The target is a bacterial PBS lyase.

Target sequence: MPKLFRDRTLPALCPFCRAEIPPPAEVEGGQWYDFAAGSCTCGAIFAHDPTARNGGAVFLQALLMAADGDMDRAMGLGEGVDYDVGYVQKYNSELHRLEPNSFGTLYFVRLRAAAGD

Starting minibinder: SRKLEILFRKMLRVFFRFEARRLREHRKALAAQGIHPPPGVLTPDEEERFIDNAYNFAPYMRKILDYVRANQ

Folding the sequences together gives this model.
Amino acid sequence: MPKLFRDRTLPALCPFCRAEIPPPAEVEGGQWYDFAAGSCTCGAIFAHDPTARNGGAVFLQALLMAADGDMDRAMGLGEGVDYDVGYVQKYNSELHRLEPNSFGTLYFVRLRAAAGD
Amino acid sequence: SRKLEILFRKMLRVFFRFEARRLREHRKALAAQGIHPPPGVLTPDEEERFIDNAYNFAPYMRKILDYVRANQ
Repeated sequence: MPKLFRDRTLPALCPFCRAEIPPPAEVEGGQWYDFAAGSCTCGAIFAHDPTARNGGAVFLQALLMAADGDMDRAMGLGEGVDYDVGYVQKYNSELHRLEPNSFGTLYFVRLRAAAGD
Repeated sequence: SRKLEILFRKMLRVFFRFEARRLREHRKALAAQGIHPPPGVLTPDEEERFIDNAYNFAPYMRKILDYVRANQ
């Protein structure tokens, strides 16, 4: 059967390595970790914007987490030099899948190996 | 301050980049329906979304300001 009602959804995959990602989960860490987050096996860190309206703040959380919670380090990293940014749109957190009518977005930050050293 | 400028720039660069991509995708969907808004004119839905996004930034702008103040 080529089409089932549920088959209109797609898996949530890392935009860098295409691996399946874990569902984002609540993160402890105080004032900056308001958004559910997780990591990919390739080392990318991601965070969830459930409304598609908080993308800058959600991205900043992912970058801070990639910098091991060090905001001064995070501020010193340069996009395209020290890290890459990716995203996954139409993310439904209840299904952990992409759904055409969903507004959720996952924002990804992956440090380049030179920045990590 | 310099820290404030860096943090706002990082946040806003990512925010506007992904909003521009979403705008392009929305325009492709409208075109598939035969809808072609005038060049350079946002639809009412696009305008409302842009304004709502600006208001939703306020708590995070305050959080950044508080951080910079506490870490000067």

All structures and affinity changes here come from computational prediction, not from measurement.

Trial 1 makes M11->S and R17->N in the binder's first helix, and is expected to leave affinity about the same. M11 lies against target G56 and L60, whereas serine only grazes target M75, and N17 gives up the salt bridge to target E79. The binder shifts, loosening near its N-terminus while its F18 gains target G55, G56 and F59, which may offset the losses. The starting sequence remains the working design.

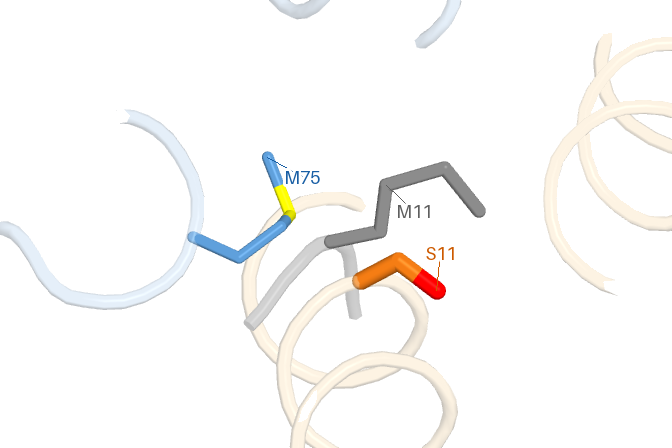
M11->S near target M75, with the old binder laid onto the new pose; the old side chain is gray, the new one orange and the target blue. The close-ups each come from a single predicted structure, whose polar contacts are dashed; only those that persist from model to model count as bonds in the text.

Trial 2 combines K3->L, F18->Y and Y67->L, and a large drop in affinity is expected. Binder K3 loses the charge that pairs with target D72, a hydroxyl is added where F18 meets target Y87 and Y107, and position 67 loses the ring that rests on target W32 and M71. The variant has no reliable pose, so the effects cannot be separated.

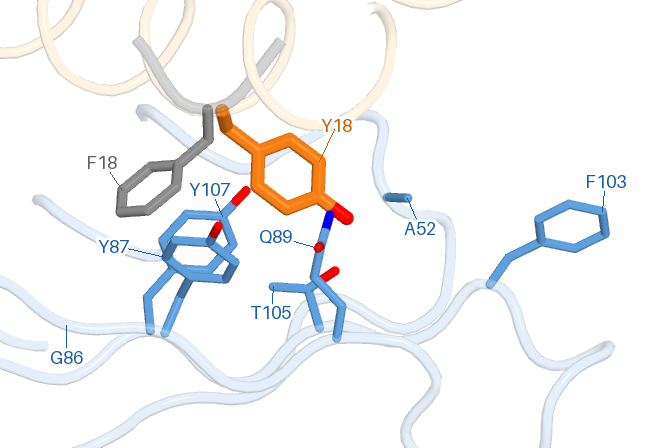
F18->Y on the earlier design's pose, near target Y87, F103 and Y107.

Trial 3, with R17->P, F18->Y and Y67->A, is also expected to reduce affinity sharply. The binder cannot be placed with confidence. Proline removes the charge facing target E79 and probably distorts the first helix, while alanine offers little to cover target W32.

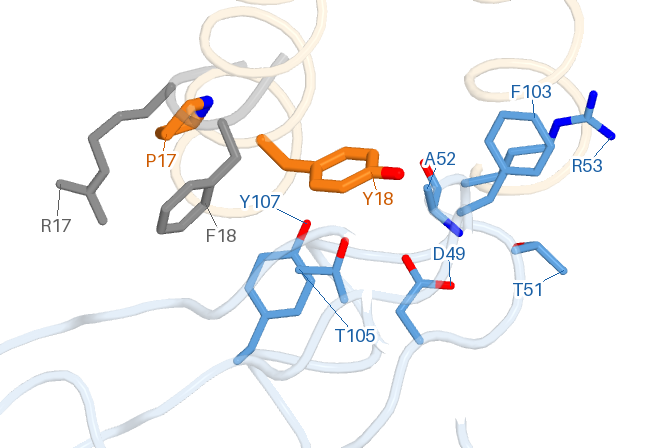
F18->Y and R17->P on the earlier design's pose, near target A52, R53 and Y107.

Trial 4 introduces M11->Q, R21->K and Y60->G, which together are expected to reduce affinity. Lysine may not reproduce the hydrogen bond from binder R21 to target Y87, and glutamine brings a polar group toward target L60. Glycine removes the ring lying on target F35 and A57 and tends to weaken helices. The pose is too uncertain to say which matters most.

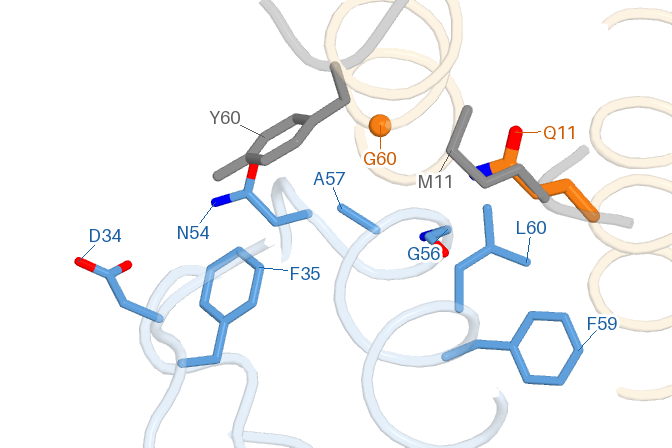
M11->Q and Y60->G with target F35, G56, A57 and L60.

Trial 5 pairs M11->L with N53->S, with no appreciable change in expected affinity. Leucine keeps the contact with target L60 but not G56, and binder position 53 stays at the fringe with either small polar residue. The pose shifts much as in trial 1, trading N-terminal contacts for new ones at binder F18, and binder R21 gains a salt bridge to target E79. Neither mutation is kept.

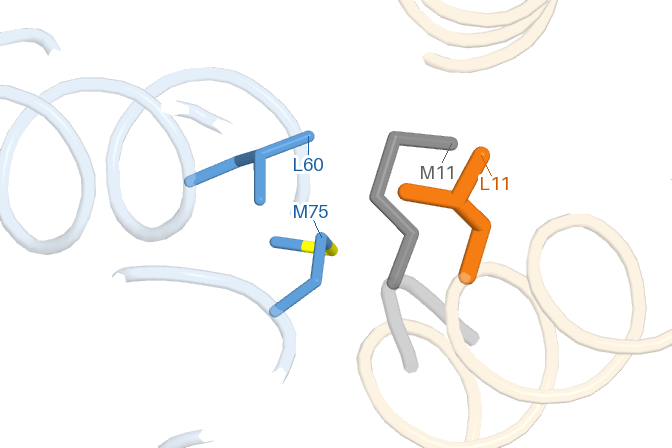
M11->L with target L60 and M75, the old binder laid onto the new pose.

In trial 6, K63->L and Y67->M are expected to reduce affinity greatly. Binder K63, on the second helix, forms a salt bridge with target D34 and a hydrogen bond to the backbone of target Q31, and a leucine side chain can do neither. Methionine also removes the aromatic face beside target W32. No dependable pose emerges to distinguish these losses.

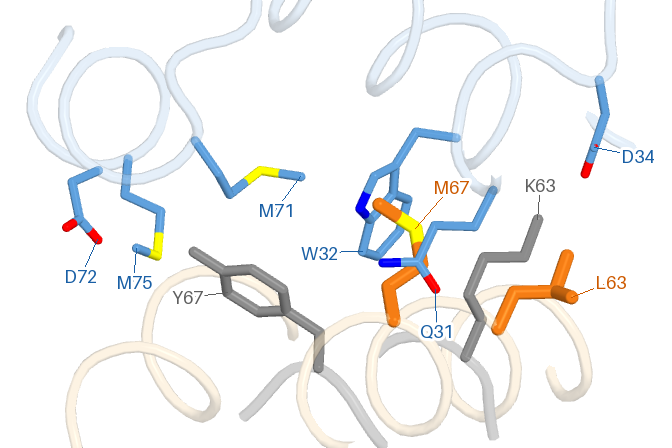
K63->L and Y67->M on the earlier design's pose, near target Q31, W32, D34 and M71.

Trial 7 makes M11->L and Y67->F, and is expected to enhance affinity greatly. Leucine sits between the nonpolar side chains of target L60 and M75, while phenylalanine keeps target W32 and exchanges M71 for Q31. The pose shifts: binder K3 and I6 leave target M75, binder V14 reaches it, and binder F18 gains target G55 and G56. Since L11 brought no predicted gain in trial 5, losing the hydroxyl at 67 may be what counts, though neither mutation is tested alone. This becomes the working design.

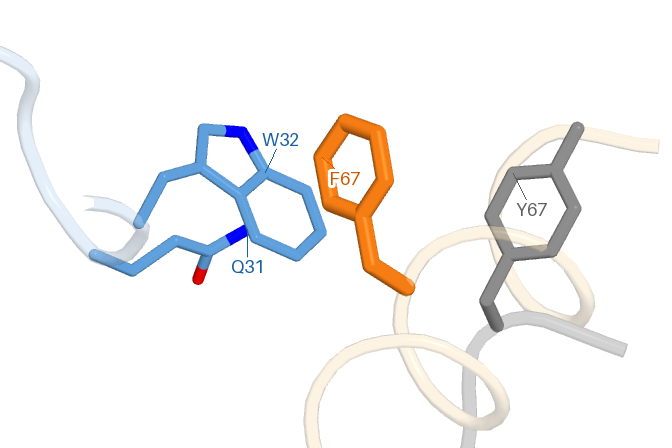
Y67->F with target Q31 and W32, the old binder laid onto the new pose.

Trial 8 tries E25->L and F67->V, for a steep fall in expected affinity. In the working design, binder E25 hydrogen-bonds to target Y87, which leucine cannot do. Valine is short, poorly suited to a helix, and probably covers less of target Q31 and W32. The variant's placement is unresolved.

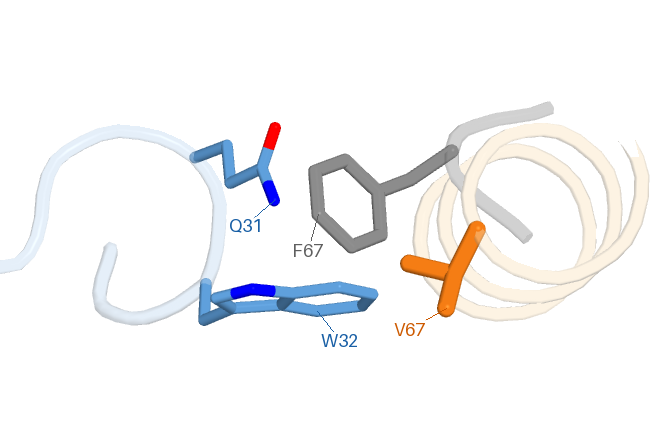
F67->V with target Q31 and W32.

Trial 9 makes Y60->M and K63->I, and affinity is expected to be much lower. Binder Y60 and K63 hydrogen-bond to the backbone of target W32 and Q31 respectively, and K63 also pairs with target D34. Although the new pose is uncertain, nonpolar replacements plausibly leave this target loop without its polar partners.

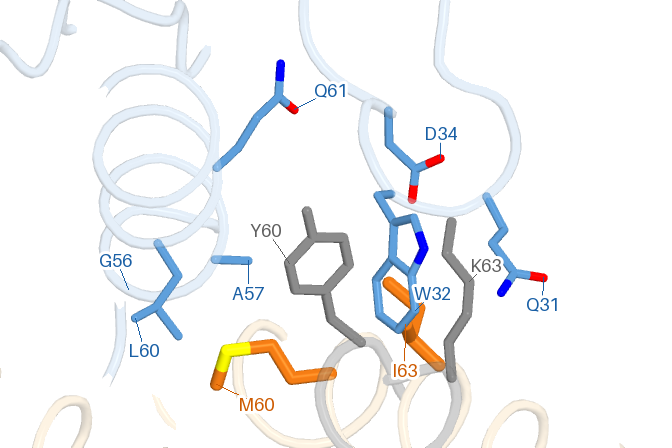
Y60->M and K63->I with target Q31, W32, D34 and A57.

Trial 10, with R17->E and E25->A, is expected to reduce affinity substantially. Neither new residue holds a steady contact, so the salt bridge from 17 to target E79 and the hydrogen bond from 25 to target Y87 both go. Binder R21 also leaves target V85. Neutral N17 was tolerated in trial 1, which suggests that repulsion from target E79 or the loss at 25 matters more than the missing bridge.

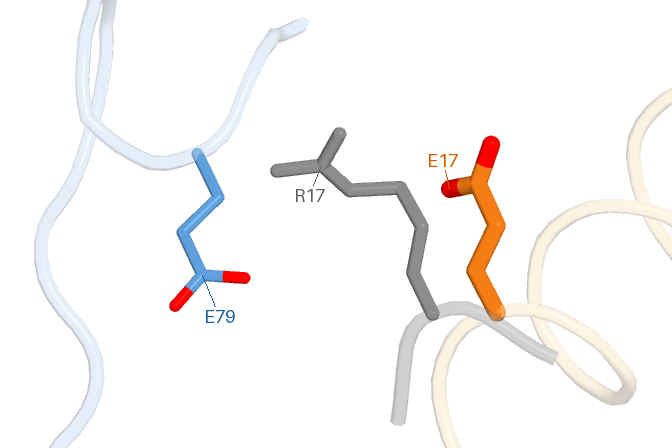
R17->E with target E79.

Trial 11 brings E25->Y and N56->L, and expected affinity falls a long way. Binder N56 hydrogen-bonds to the backbone of target R53 and lies against target N54, a polar setting that seems ill suited to leucine. Tyrosine puts a bulky ring where binder E25 meets target Y87. With no trustworthy pose, either could be responsible.

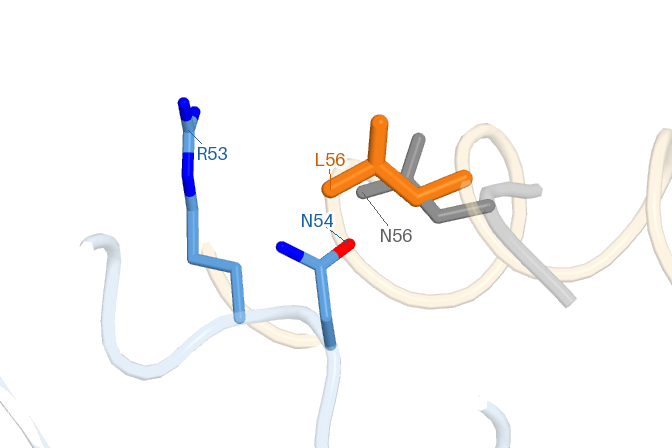
N56->L with target R53 and N54.

Trial 12 makes R2->E and F67->Y, and is expected to cause a large loss of affinity. Binder position 2 has no steady contact before or after. Tyrosine leaves target Q31 and W32 for M71 and D72, hydrogen-bonding to the latter, while binder V14 loses target M75 and binder R49 loses target R53. The hydroxyl may draw the ring away from a better site, although the charge reversal at 2 could contribute.

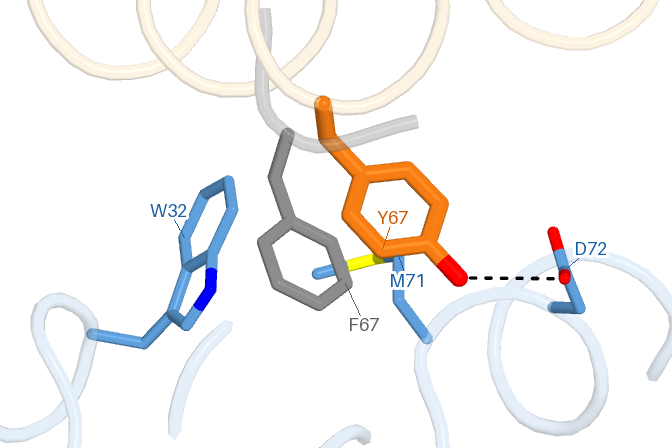
F67->Y with target W32, M71 and D72, the old binder laid onto the new pose.

Trial 13 combines F16->R, R22->M and R49->Y, and is expected to enhance affinity. Binder position 16 stays out of contact, but methionine at 22 reaches the rings of target Y87 and Y107, where arginine had no steady partner. Tyrosine at 49 only brushes the target, yet it removes a positive charge next to target R53. Binder F15 and N53 gain contacts with target G56, while binder K63 slips off target W32. Added packing and reduced repulsion are both plausible causes, and all three mutations enter the working design.

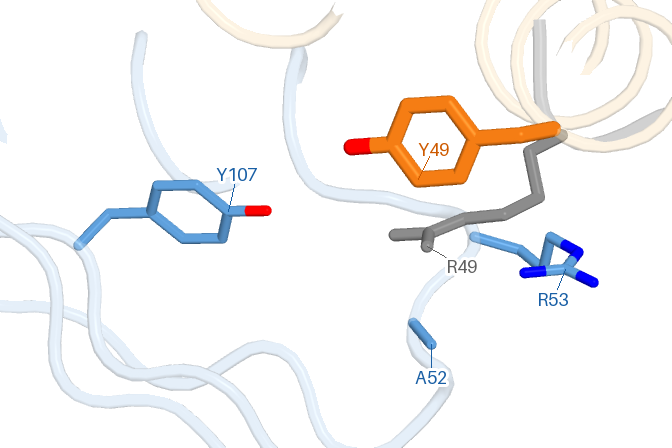
R49->Y with target A52, R53 and Y107.

In trial 14, R21->Q and F67->L are expected to reduce affinity severely. Binder R21 stretches across target F59, V85 and Y87 and forms a salt bridge with target E79, whereas the shorter, neutral glutamine makes only glancing contact. Leucine keeps target W32 but loses Q31, and binder Y60 loses target F35. The interface thins on both helices.

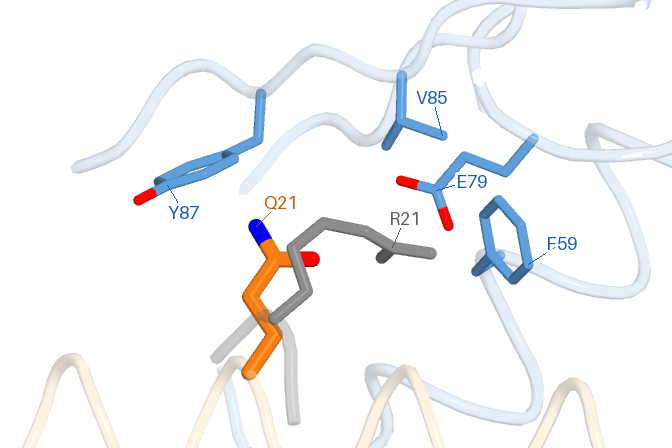
R21->Q with target F59, E79, V85 and Y87.

Trial 15 makes F8->R and N53->E, and expected affinity rises. Binder position 8 has no steady contact in either form. At 53, glutamate keeps the asparagine's hydrogen bonds to the backbone of target G55 and G56, and adds one to that of target N54. A carboxylate suits the backbone amides at the start of a target helix, which may outweigh the nearby negative charge of target D49. Both mutations join the working design, with their shares unresolved.

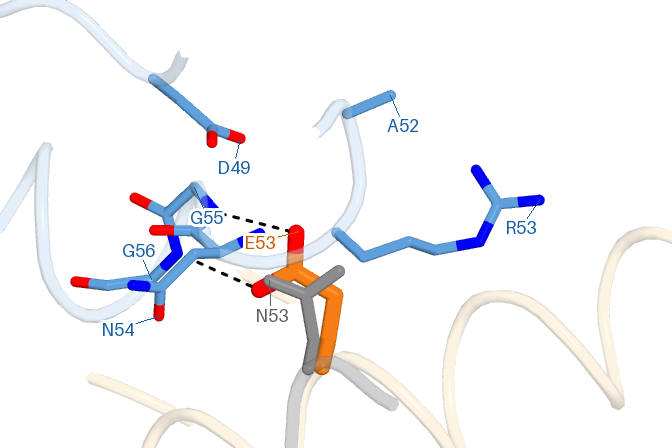
N53->E with target D49, R53, N54, G55 and G56.

Trial 16, with L11->F, Y49->H and N56->D, is expected to reduce affinity heavily. No convincing pose is found. Phenylalanine may be too bulky between target L60 and M75, and histidine changes the ring lying on target R53. Aspartate cannot donate the hydrogen bond that binder N56 may be giving to the backbone of that arginine.

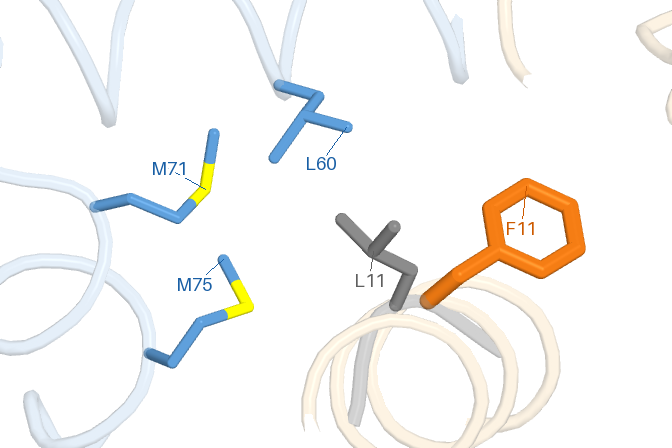
L11->F on the earlier design's pose, near target L60, M71 and M75.

Trial 17 makes F18->W, F57->R and F67->Y, and much weaker affinity is expected. Binder F18 fits against target G55, G56, F59 and Y107, where tryptophan may lack room. Arginine puts a charge where binder F57 covers target G56, A57 and L60, and the hydroxyl returns at 67. These remain inferences, as the pose is unreliable.

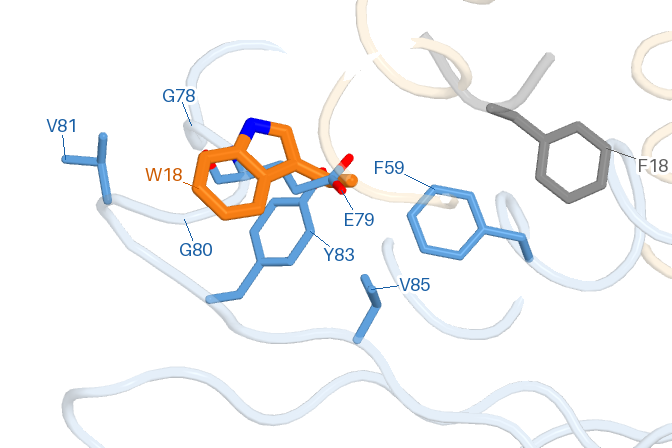
F18->W on the earlier design's pose, near target F59, E79 and V85.

Trial 18 tries F18->A, E25->Q and E53->R, and a major loss of affinity is expected. Alanine removes the ring beside target F59 and Y107, and glutamine neutralizes the residue on target Y87. Arginine at binder position 53 cannot accept the backbone hydrogen bonds and brings positive charge toward target R53. The variant has no well-defined placement that could single out a cause.

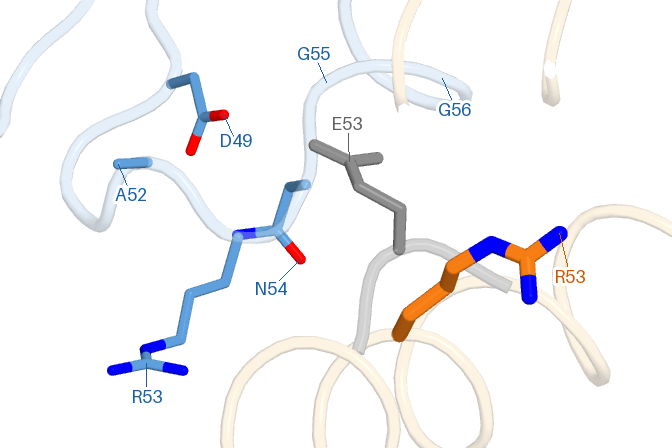
E53->R with target D49, R53, N54, G55 and G56.

The best design is that of trial 15, carrying F8->R, M11->L, F16->R, R22->M, R49->Y, N53->E and Y67->F. Its interface is confidently modelled, and its expected affinity is far above that of the start.

Final sequence: SRKLEILRRKLLRVFRRFEARMLREHRKALAAQGIHPPPGVLTPDEEEYFIDEAYNFAPYMRKILDFVRANQ

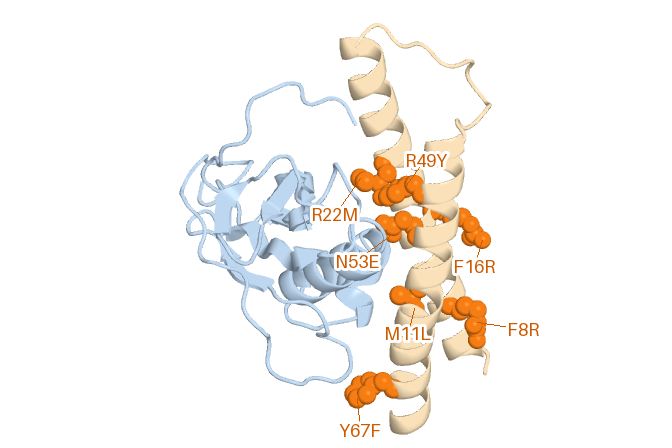
The final complex, with the target pale blue, the binder pale orange and side chains that differ from the start as orange spheres.

The predictions favor a nonpolar core contributed by both binder helices. Binder L7, L11, V14, F15, F18 and F57 cover target G56, F59, L60 and M75, with M22 resting on target Y87. Binder I64 and F67 lie on target W32, and phenylalanine is the favored residue at 67.

Around that core, the predictions favor specific polar partners. Binder R21 needs length and positive charge to span target E79 and Y87, with E25 alongside. Binder Y60 and K63 hydrogen-bond to the target loop at Q31 and W32, and K63 pairs with target D34. At the target stretch from R53 to G56, the preferred binder residues are an uncharged Y49, acidic D52 and E53, and the amide of N56.

Because every trial changes several residues, the cautions are inferences. The predictions argue against a hydroxyl or a nonaromatic residue at binder position 67, replacing F18, nonpolar residues at 56 or 63, and losing the tyrosine at 60. They also discourage proline within the first helix and like charges facing target E79 or R53.